# Nanobody variants against a copper chaperone

Target, a copper chaperone: MPTITTLGVPGMTCSHCVSSVTEELEHVEGVERISVELRNGGVSEVTILSHEPLDEAALRAAVTEAGYETETVDVDAEGLATQSKEQHQQREEFYRDGEA

Starting nanobody (both chains numbered sequentially, with no antibody scheme): EVQLVESGGGVVQPGGSLRLSCAASGFTISDHLMYWYRQAAGIERELIASILTKGRPYYVKSVKGRFTISRDNSENTMYLQMNSLRAEDTGLYYCAKREDGVYYGEIVIVRLEFYWGQGTLVTVSS

Co-folded model of the target and the binder:
């Protein structure tokens, strides 16, 4: 069952910020896919797909290594398998230009 | 445009060494996370090493301690030094770079597709 972990990361303002965070997160054991909704001036959402629940401490450490803080962590495991299918369709439409 | 050209593959005996090169053009290699992947016959490509933008290396367990990733920013080239080679290291070796992210108003769509080189063949045979 896929797990979706959403991190709230304040302070990201540009593509270099996003790259710094995603580069570190990509190497946390179990991480399969990363998407970012950058909210300049607010708390950006980093969405991580994995087969199993991830080590939250490892996720926070990766964000810290990139130079940022993790404000929130929301984990949606088993119950999201059906909802995750619907979210992927919505997110794919929302991200269509980056999908190309 | 983005191009990646691998070289340095060849035939080597077990225990031997090879150094692979990945010459990059169309972008500055030190500005990006760079990867080495390999593909044995009949198997999906597997990540073996990467070097982060800030220069921190990452290795999968099967190559850690034997392989070293590095880059020469003045030559816009990444390297993979492979020591203590084993038969299971045989395969086609690729370097790779992800596409840049795309801005869309206040939302960044982060694209994770790869640019690949053509690969360089490494054969470890006794």
């Amino acid at each position: 069952m896929p797990t979706i972990t959403t991190l709230g990361v304040p302070g990201m303002t540009c593509s270099h910020c996003v790259s710094s965070v995603t580069e570190e997160l990509e190497h946390v054991e179990g991480v399969e896919r990363i998407s970012v909704e950058l909210r300049n001036g607010g708390v950006s959402e980093v969405t991580i797909l994995s087969h199993e629940p991830l080590d939250e401490a490892a996720l926070r450490a990766a964000v810290t290594e990139a130079g940022y803080e993790t404000e929130t962590v929301d984990v949606d495991a088993e119950g999201l398998a059906t909802q995750s299918k619907e979210q992927h369709q919505q997110r794919e439409e929302f991200y269509r230009d980056g999908e190309a | 445009e983005v191009q990646l050209v691998e070289s340095g593959g060849g035939v080597v005996q077990p225990g031997g060494s090879l150094r692979l090169s990945c010459a990059a053009s169309g972008f500055t290699i030190s500005d990006h996370l760079m990867y080495w992947y390999r593909q044995a016959a009949g198997i999906e490509r597997e990540l073996i090493a990467s070097i982060l933008t800030k220069g921190r290396p990452y290795y999968v367990k099967s190559v850690k301690g034997r392989f070293t990733i590095s880059r020469d920013n003045s030559e816009n080239t990444m390297y993979l030094q492979m020591n203590s080679l084993r038969a299971e290291d045989t395969g086609l070796y690729y370097c790779a770079k992800r596409e840049d992210g795309v801005y869309y108003g206040e939302i960044v769509i982060v694209r994770l597709e790869f640019y690949w080189g053509q690969g360089t063949l490494v054969t470890v045979s006794s």

All structures and binding effects described here were computed, and none was measured.

## 1. T53K and K54Y

In the binder's CDR2, Thr53 hydrogen-bonded to target Glu23 through backbone and side chain, while Lys54 formed a salt bridge with target Glu24 and a hydrogen bond to the Glu65 backbone. Replacing both reduced predicted binding, so the starting design was retained. The variant could not be placed reliably. Losing the threonine hydroxyl may have mattered, but the edits were not separated.

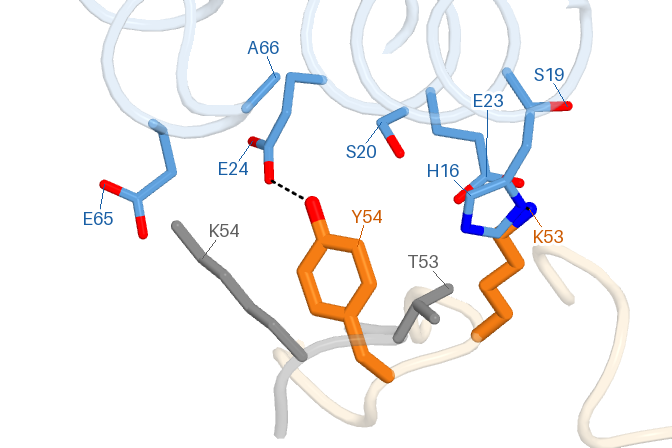
T53K and K54Y near target Glu23, Glu24 and Glu65, with old side chains gray, new ones orange and target residues blue. Here and below, any dashes link polar atoms that lie close in one sampled model; some don't hold up in repeat predictions, and the text doesn't count them.

## 2. K54A and E106N

Binder Lys54 engaged target Glu24 and Glu65, whereas Glu106 in CDR3 only grazed target Leu38 and Arg39. The modelled interface improved greatly, and both edits were carried forward.

The pose shifted, and Ala54 made no lasting contact. Asn106 hydrogen-bonded to the backbone of target loop residue Leu38 through both its own backbone and its side chain, and binder Val108 gained packing against target Val18. A neutral hydrogen-bond donor plausibly suited this acidic target better than glutamate, though neither edit can take sole credit.

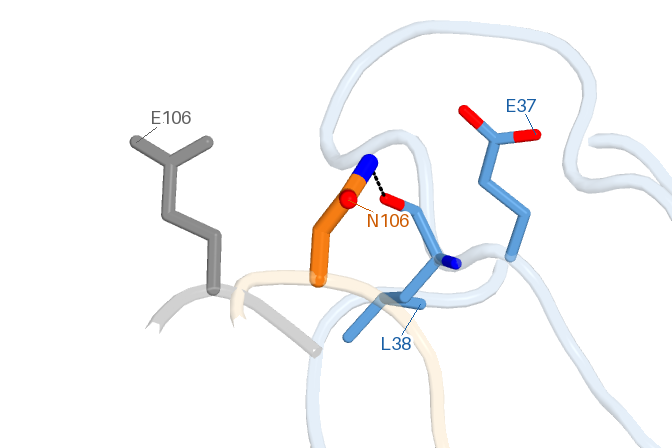
E106N near target Glu37 and Leu38, with the old binder laid onto the new pose.

## 3. L33Y

Leu33 in CDR1 rested against Glu23 and His27 on a target helix. With tyrosine there, the variant badly underperformed the best design so far in silico and was dropped. No dependable pose emerged; the ring was probably too bulky for the space.

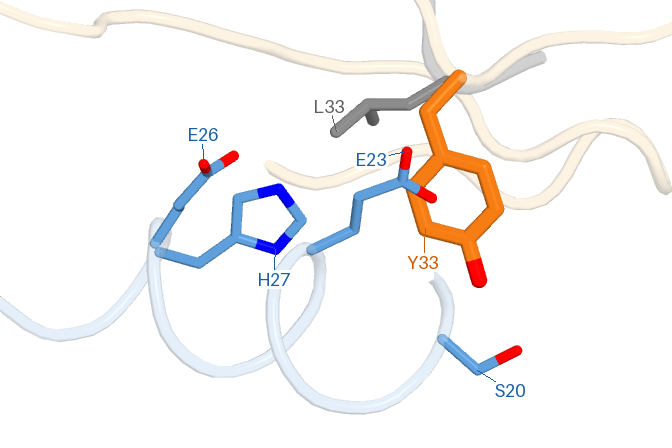
L33Y beside target Glu23, Glu26 and His27.

## 4. S50F

Ser50 in CDR2 lay against target His27 and hydrogen-bonded to it. The calculation strongly disfavored phenylalanine, so serine stayed. The variant's placement was uncertain, but a phenyl ring cannot reproduce that hydrogen bond and would likely crowd the histidine.

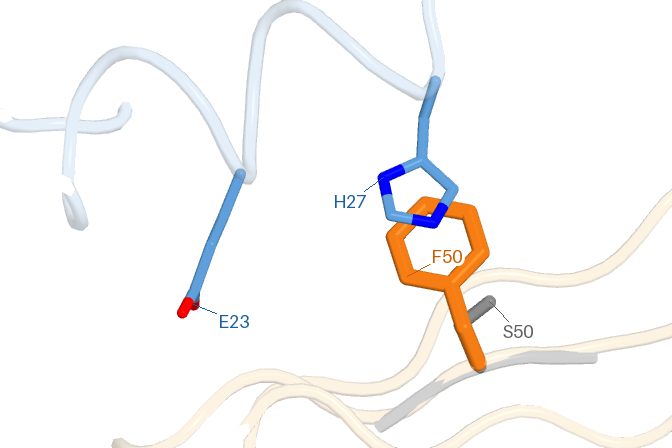
S50F near target Glu23 and His27, with the variant laid onto the earlier design's pose.

## 5. L33A and L52R

Binder Leu33 and Leu52 both contacted target Glu23 and His27, with Leu52 also reaching Glu24. Predicted binding was sharply reduced, and neither edit was kept.

Both new residues still touched target Glu23 but lost His27. Arg52 formed a salt bridge with target Glu24, and binder Leu112 settled against target Glu32. These gains apparently could not replace nonpolar packing around the histidine.

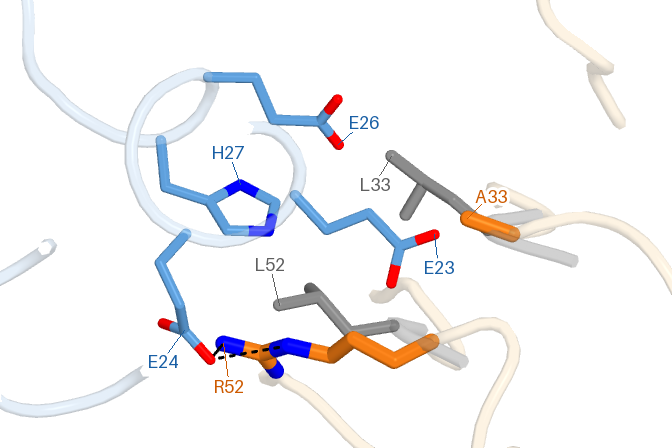
L33A and L52R with target Glu23, Glu24, Glu26 and His27.

## 6. L112N

Leu112 in CDR3 made only glancing contact with target strand residues Glu32 and Arg33. The asparagine variant outperformed its parent in silico and became the best design so far.

Asn112 merely brushed the same residues and target Glu99, while binder Leu33 gained packing against target Glu26. Removing a poorly packed leucine from polar surroundings may have helped, but the local contacts offered no clear explanation.

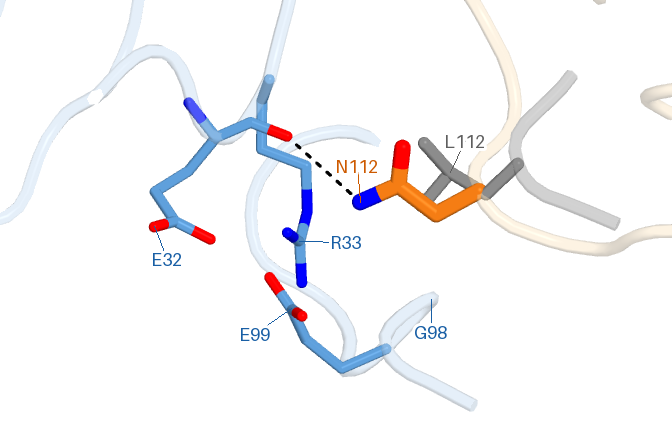
L112N near target Glu32, Arg33 and Glu99.

## 7. R56N

Arg56 in CDR2 formed salt bridges with target Glu24 and Glu65 and also leaned on Glu65. The modelled interface deteriorated severely with asparagine, and the edit was discarded. No pose was well supported. A short, neutral amide presumably lacked the reach and charge to engage both carboxylates.

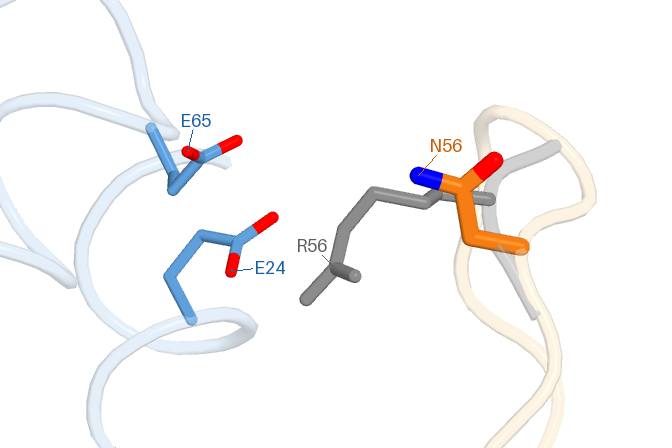
R56N with target Glu24 and Glu65.

## 8. V110Y

Binder Val110 nestled against target Thr22 and Ile34, and its backbone hydrogen-bonded to that of Ile34. Tyrosine greatly reduced predicted binding and was not adopted. The complex could not be modelled with confidence. A large ring may not have fitted between the target's helix and strand without breaking the backbone pairing.

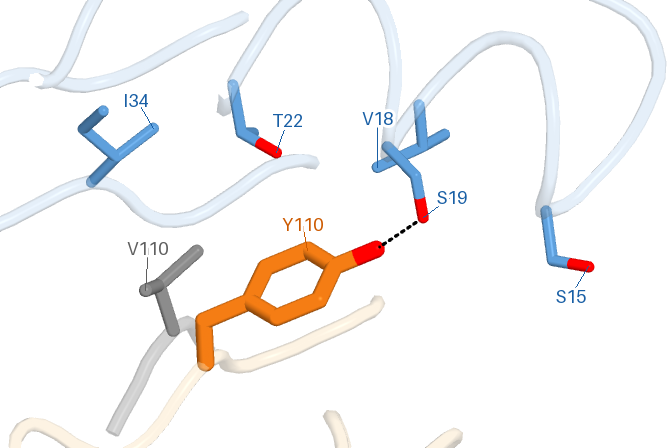
V110Y among target Val18, Thr22 and Ile34.

## 9. Y35R

Tyr35 in CDR1 supplied target Glu26 with both a hydrogen bond and a packing surface. Arginine was heavily disfavored by the calculation, so tyrosine remained.

Arg35 made a salt bridge with Glu26, but the ring's packing disappeared, and binder Leu33 lost contact with target Glu26 and His27. Matching the charge seems to have cost too much in local fit.

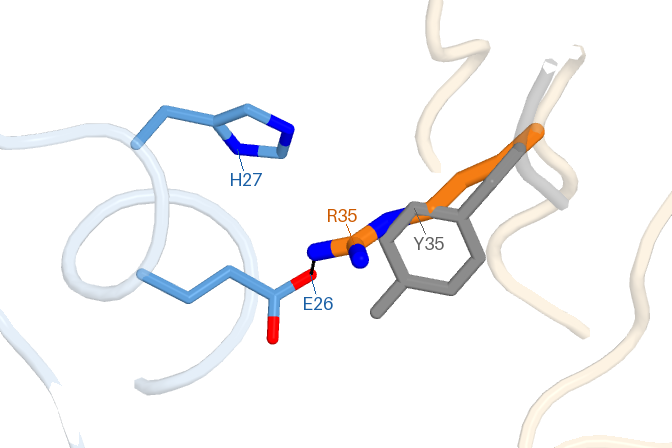
Y35R beside target Glu26 and His27.

## 10. L52R

Binder Leu52, which lay across target Glu23, Glu24 and His27, was here replaced on its own. The variant underperformed by a wide margin in silico and was set aside. It yielded no trustworthy pose. Together with variant 5, this suggested that the position needed leucine's compact nonpolar shape, even with acidic residues close by.

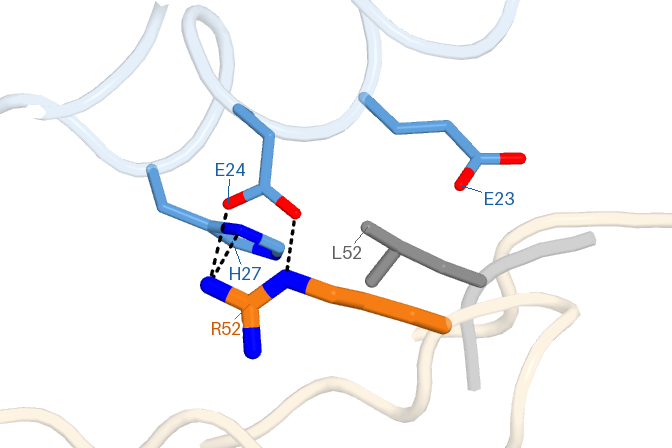
L52R with target Glu23, Glu24 and His27.

## 11. N106D

Binder Asn106 held the backbone of target Leu38 through main-chain and side-chain hydrogen bonds. Predicted binding was reduced with aspartate, and asparagine was retained.

Only the bond between backbones survived. Aspartate has nearly the same shape but carries a negative charge and lacks the amide's donor group, which likely explained the loss and fitted the reading of variant 2.

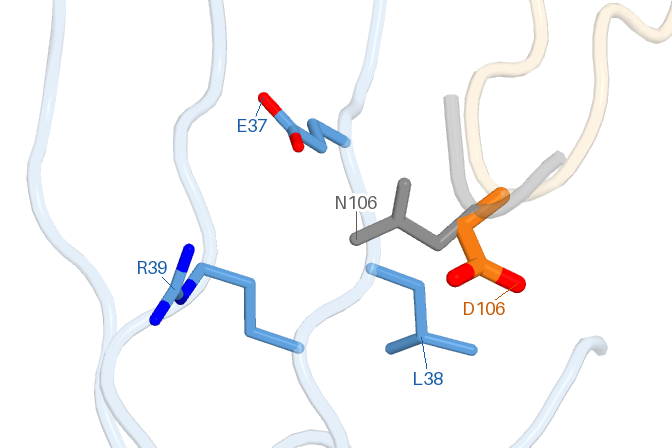
N106D near target Glu37, Leu38 and Arg39.

## 12. Y104W

Tyr104 in CDR3 had no persistent contact with the target. Tryptophan left predicted binding essentially unchanged and was not carried forward. It found no stable partner either, so its larger ring probably had nothing to pack against.

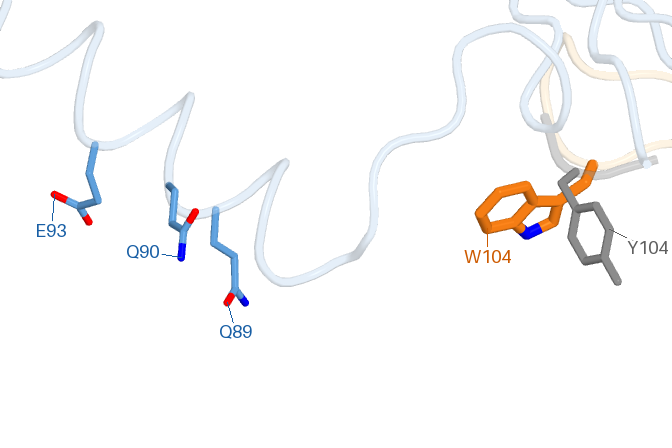
Y104W with target Gln89, Gln90 and Glu93.

## 13. N112T

Binder Asn112 lightly touched target Glu32, Arg33 and Glu99. The calculation showed no clear preference for threonine, so asparagine stayed. Thr112 packed against target Arg33, a contact that apparently added little.

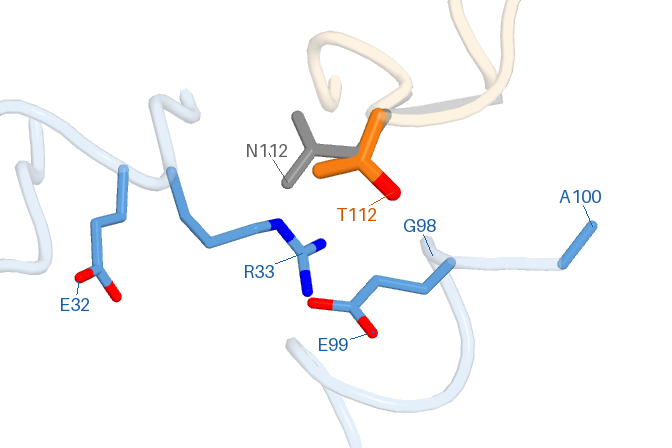
N112T near target Glu32, Arg33 and Glu99.

## 14. E113T

Glu113 in CDR3 lacked any consistent target partner. The threonine variant performed about as well in silico as the best design so far, which kept its place. Thr113 reached target Ala100, the last residue of the chain, where packing may be too loose to matter.

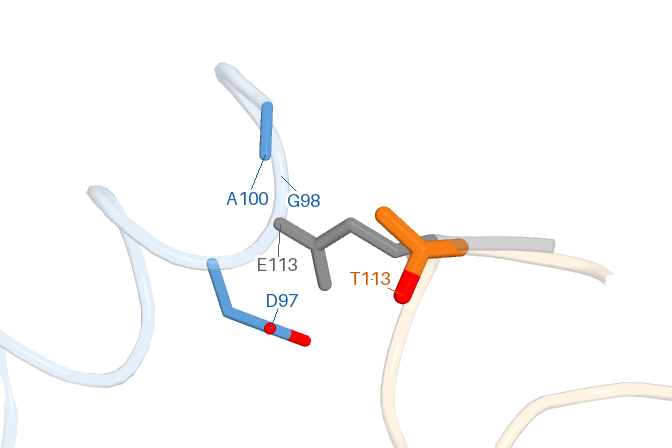
E113T with target Asp97, Gly98 and Ala100.

## 15. Y103N and Y104T

Binder Tyr103 skimmed target Ser15, and Tyr104 made no sustained contact. The modelled interface deteriorated when both were replaced, and the tyrosines were kept.

The new residues were just as detached. However, binder Asn106 lost its side-chain bond to target Leu38, and binder Ile107 lost its packing against target Glu37. One or both rings may therefore have helped to shape CDR3.

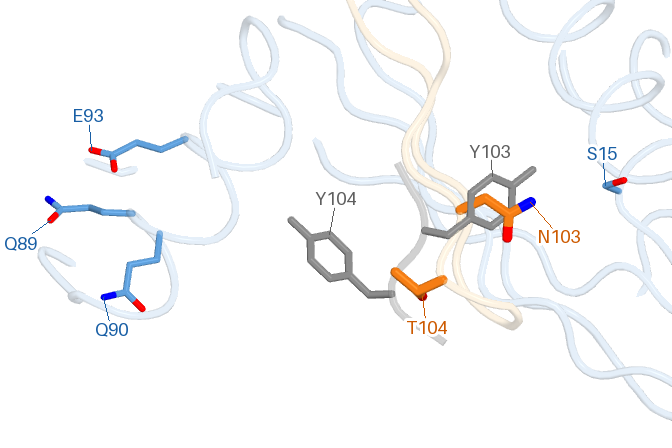
Y103N and Y104T with target Ser15, Gln89, Gln90 and Glu93.

## 16. V108Y

Binder Val108 touched target Val18 and paired its backbone with that of target strand residue Val36. Tyrosine improved predicted binding, making this the best design so far.

Tyr108 kept the same partners, so no new contact accounted for the gain. Its broader ring may have covered the nonpolar surface around Val18 more fully.

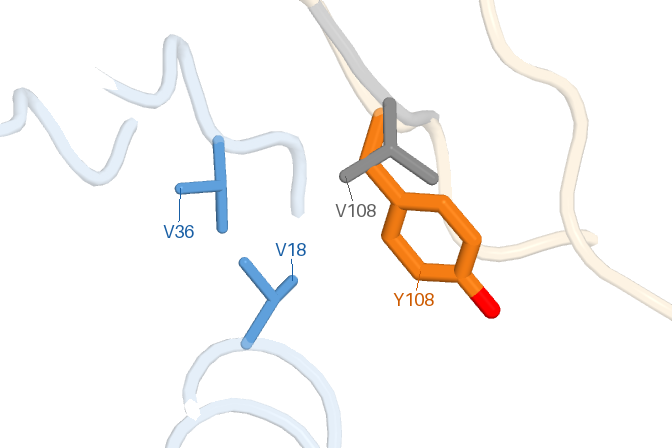
V108Y beside target Val18 and Val36.

## 17. Y58L and R98K

Tyr58 in CDR2 sat against target His27, and Arg98 in CDR3 formed a salt bridge with target Glu26. The calculation disfavored this pair of edits, and neither was adopted.

Leu58 and Lys98 preserved those interactions, but the pose moved. Binder Leu33 and Tyr35 lost packing against Glu26, and binder Leu52 lost His27. The original side chains may have positioned their neighbours, though the responsible edit could not be identified.

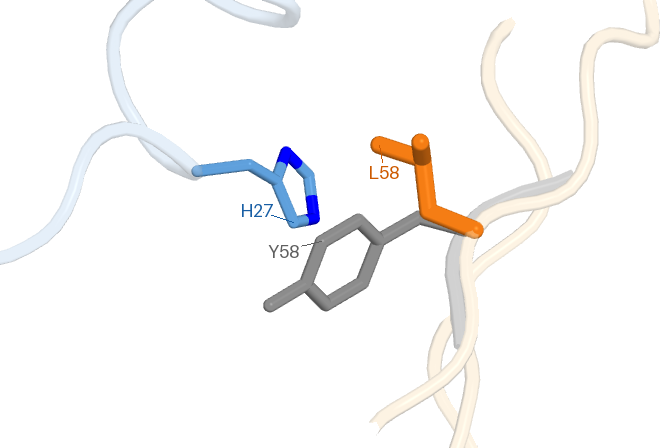
Y58L beside target His27.

## 18. N112P

In the best design so far, binder Asn112 now hydrogen-bonded to the backbone of target Glu32. Predicted binding was about level with proline, and asparagine remained. Pro112 exchanged that bond for packing against target Arg33, suggesting that the bond was dispensable.

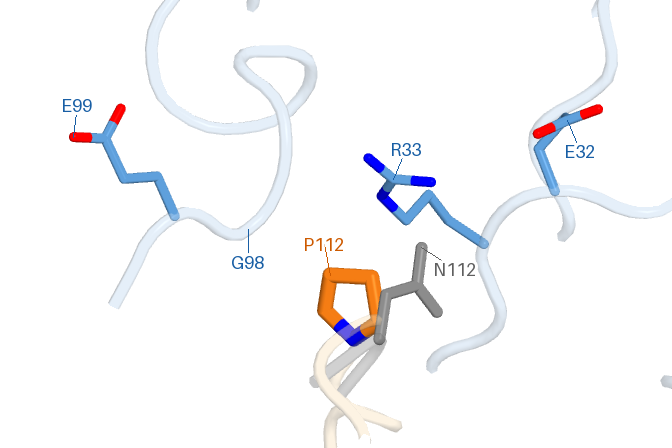
N112P near target Glu32, Arg33 and Glu99.

## 19. Y108F and R111K

Binder Tyr108 contacted target Val18 and the Val36 backbone, while binder Arg111 had no regular partner. The variant roughly matched its parent in silico and did not replace it.

Despite a shift in pose, Phe108 retained both interactions, and Lys111 remained unengaged. The ring at position 108 thus seemed more important than its hydroxyl, although the edits could have offset each other.

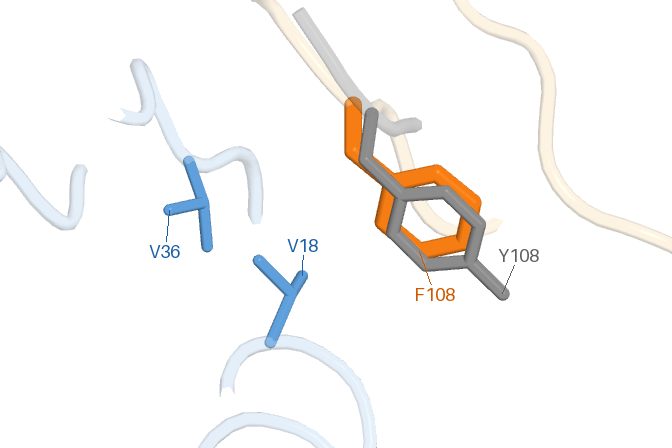
Y108F beside target Val18 and Val36.

## The best design and what the predictions favored

Variant 16 was the best overall. It carried K54A, E106N, V108Y and L112N, had a confidently modelled interface, and far outperformed the starting nanobody in silico.

Its sequence: EVQLVESGGGVVQPGGSLRLSCAASGFTISDHLMYWYRQAAGIERELIASILTAGRPYYVKSVKGRFTISRDNSENTMYLQMNSLRAEDTGLYYCAKREDGVYYGNIYIVRNEFYWGQGTLVTVSS

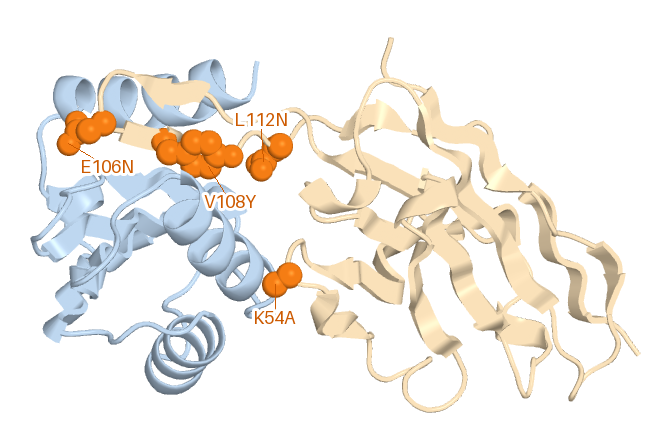
The final complex, with the target pale blue, the binder pale orange and side chains that differ from the start as orange spheres.

Against the target's acidic helix, the predictions favored close fit together with well-placed charge. Binder Leu33 and Leu52 provided medium-sized nonpolar side chains around target Glu23 and His27, and the binder's small, polar Ser50 and aromatic Tyr58 also met that histidine. Hydroxyls on binder Thr53 and Tyr35 bonded to target Glu23 and Glu26, respectively. Long, positive side chains completed the patch: binder Arg56 spanned target Glu24 and Glu65, and binder Arg98 paired with target Glu26.

Along the target's strand and adjoining loop, the predictions favored CDR3 backbone pairing, supported by a neutral amide at binder position 106, an aromatic ring at 108 and a compact valine at 110. Position 112 was more permissive, with asparagine preferred to leucine and roughly matched by threonine or proline.

The binder changes to avoid, by these calculations, were large rings at 33, 50 or 110, arginine in place of packing residues at 35 or 52, a short neutral residue at 56, negative charge at 106, and removal of both rings at 103 and 104. Even on this acidic surface, new salt bridges did not improve predicted binding when packing around target His27 was lost.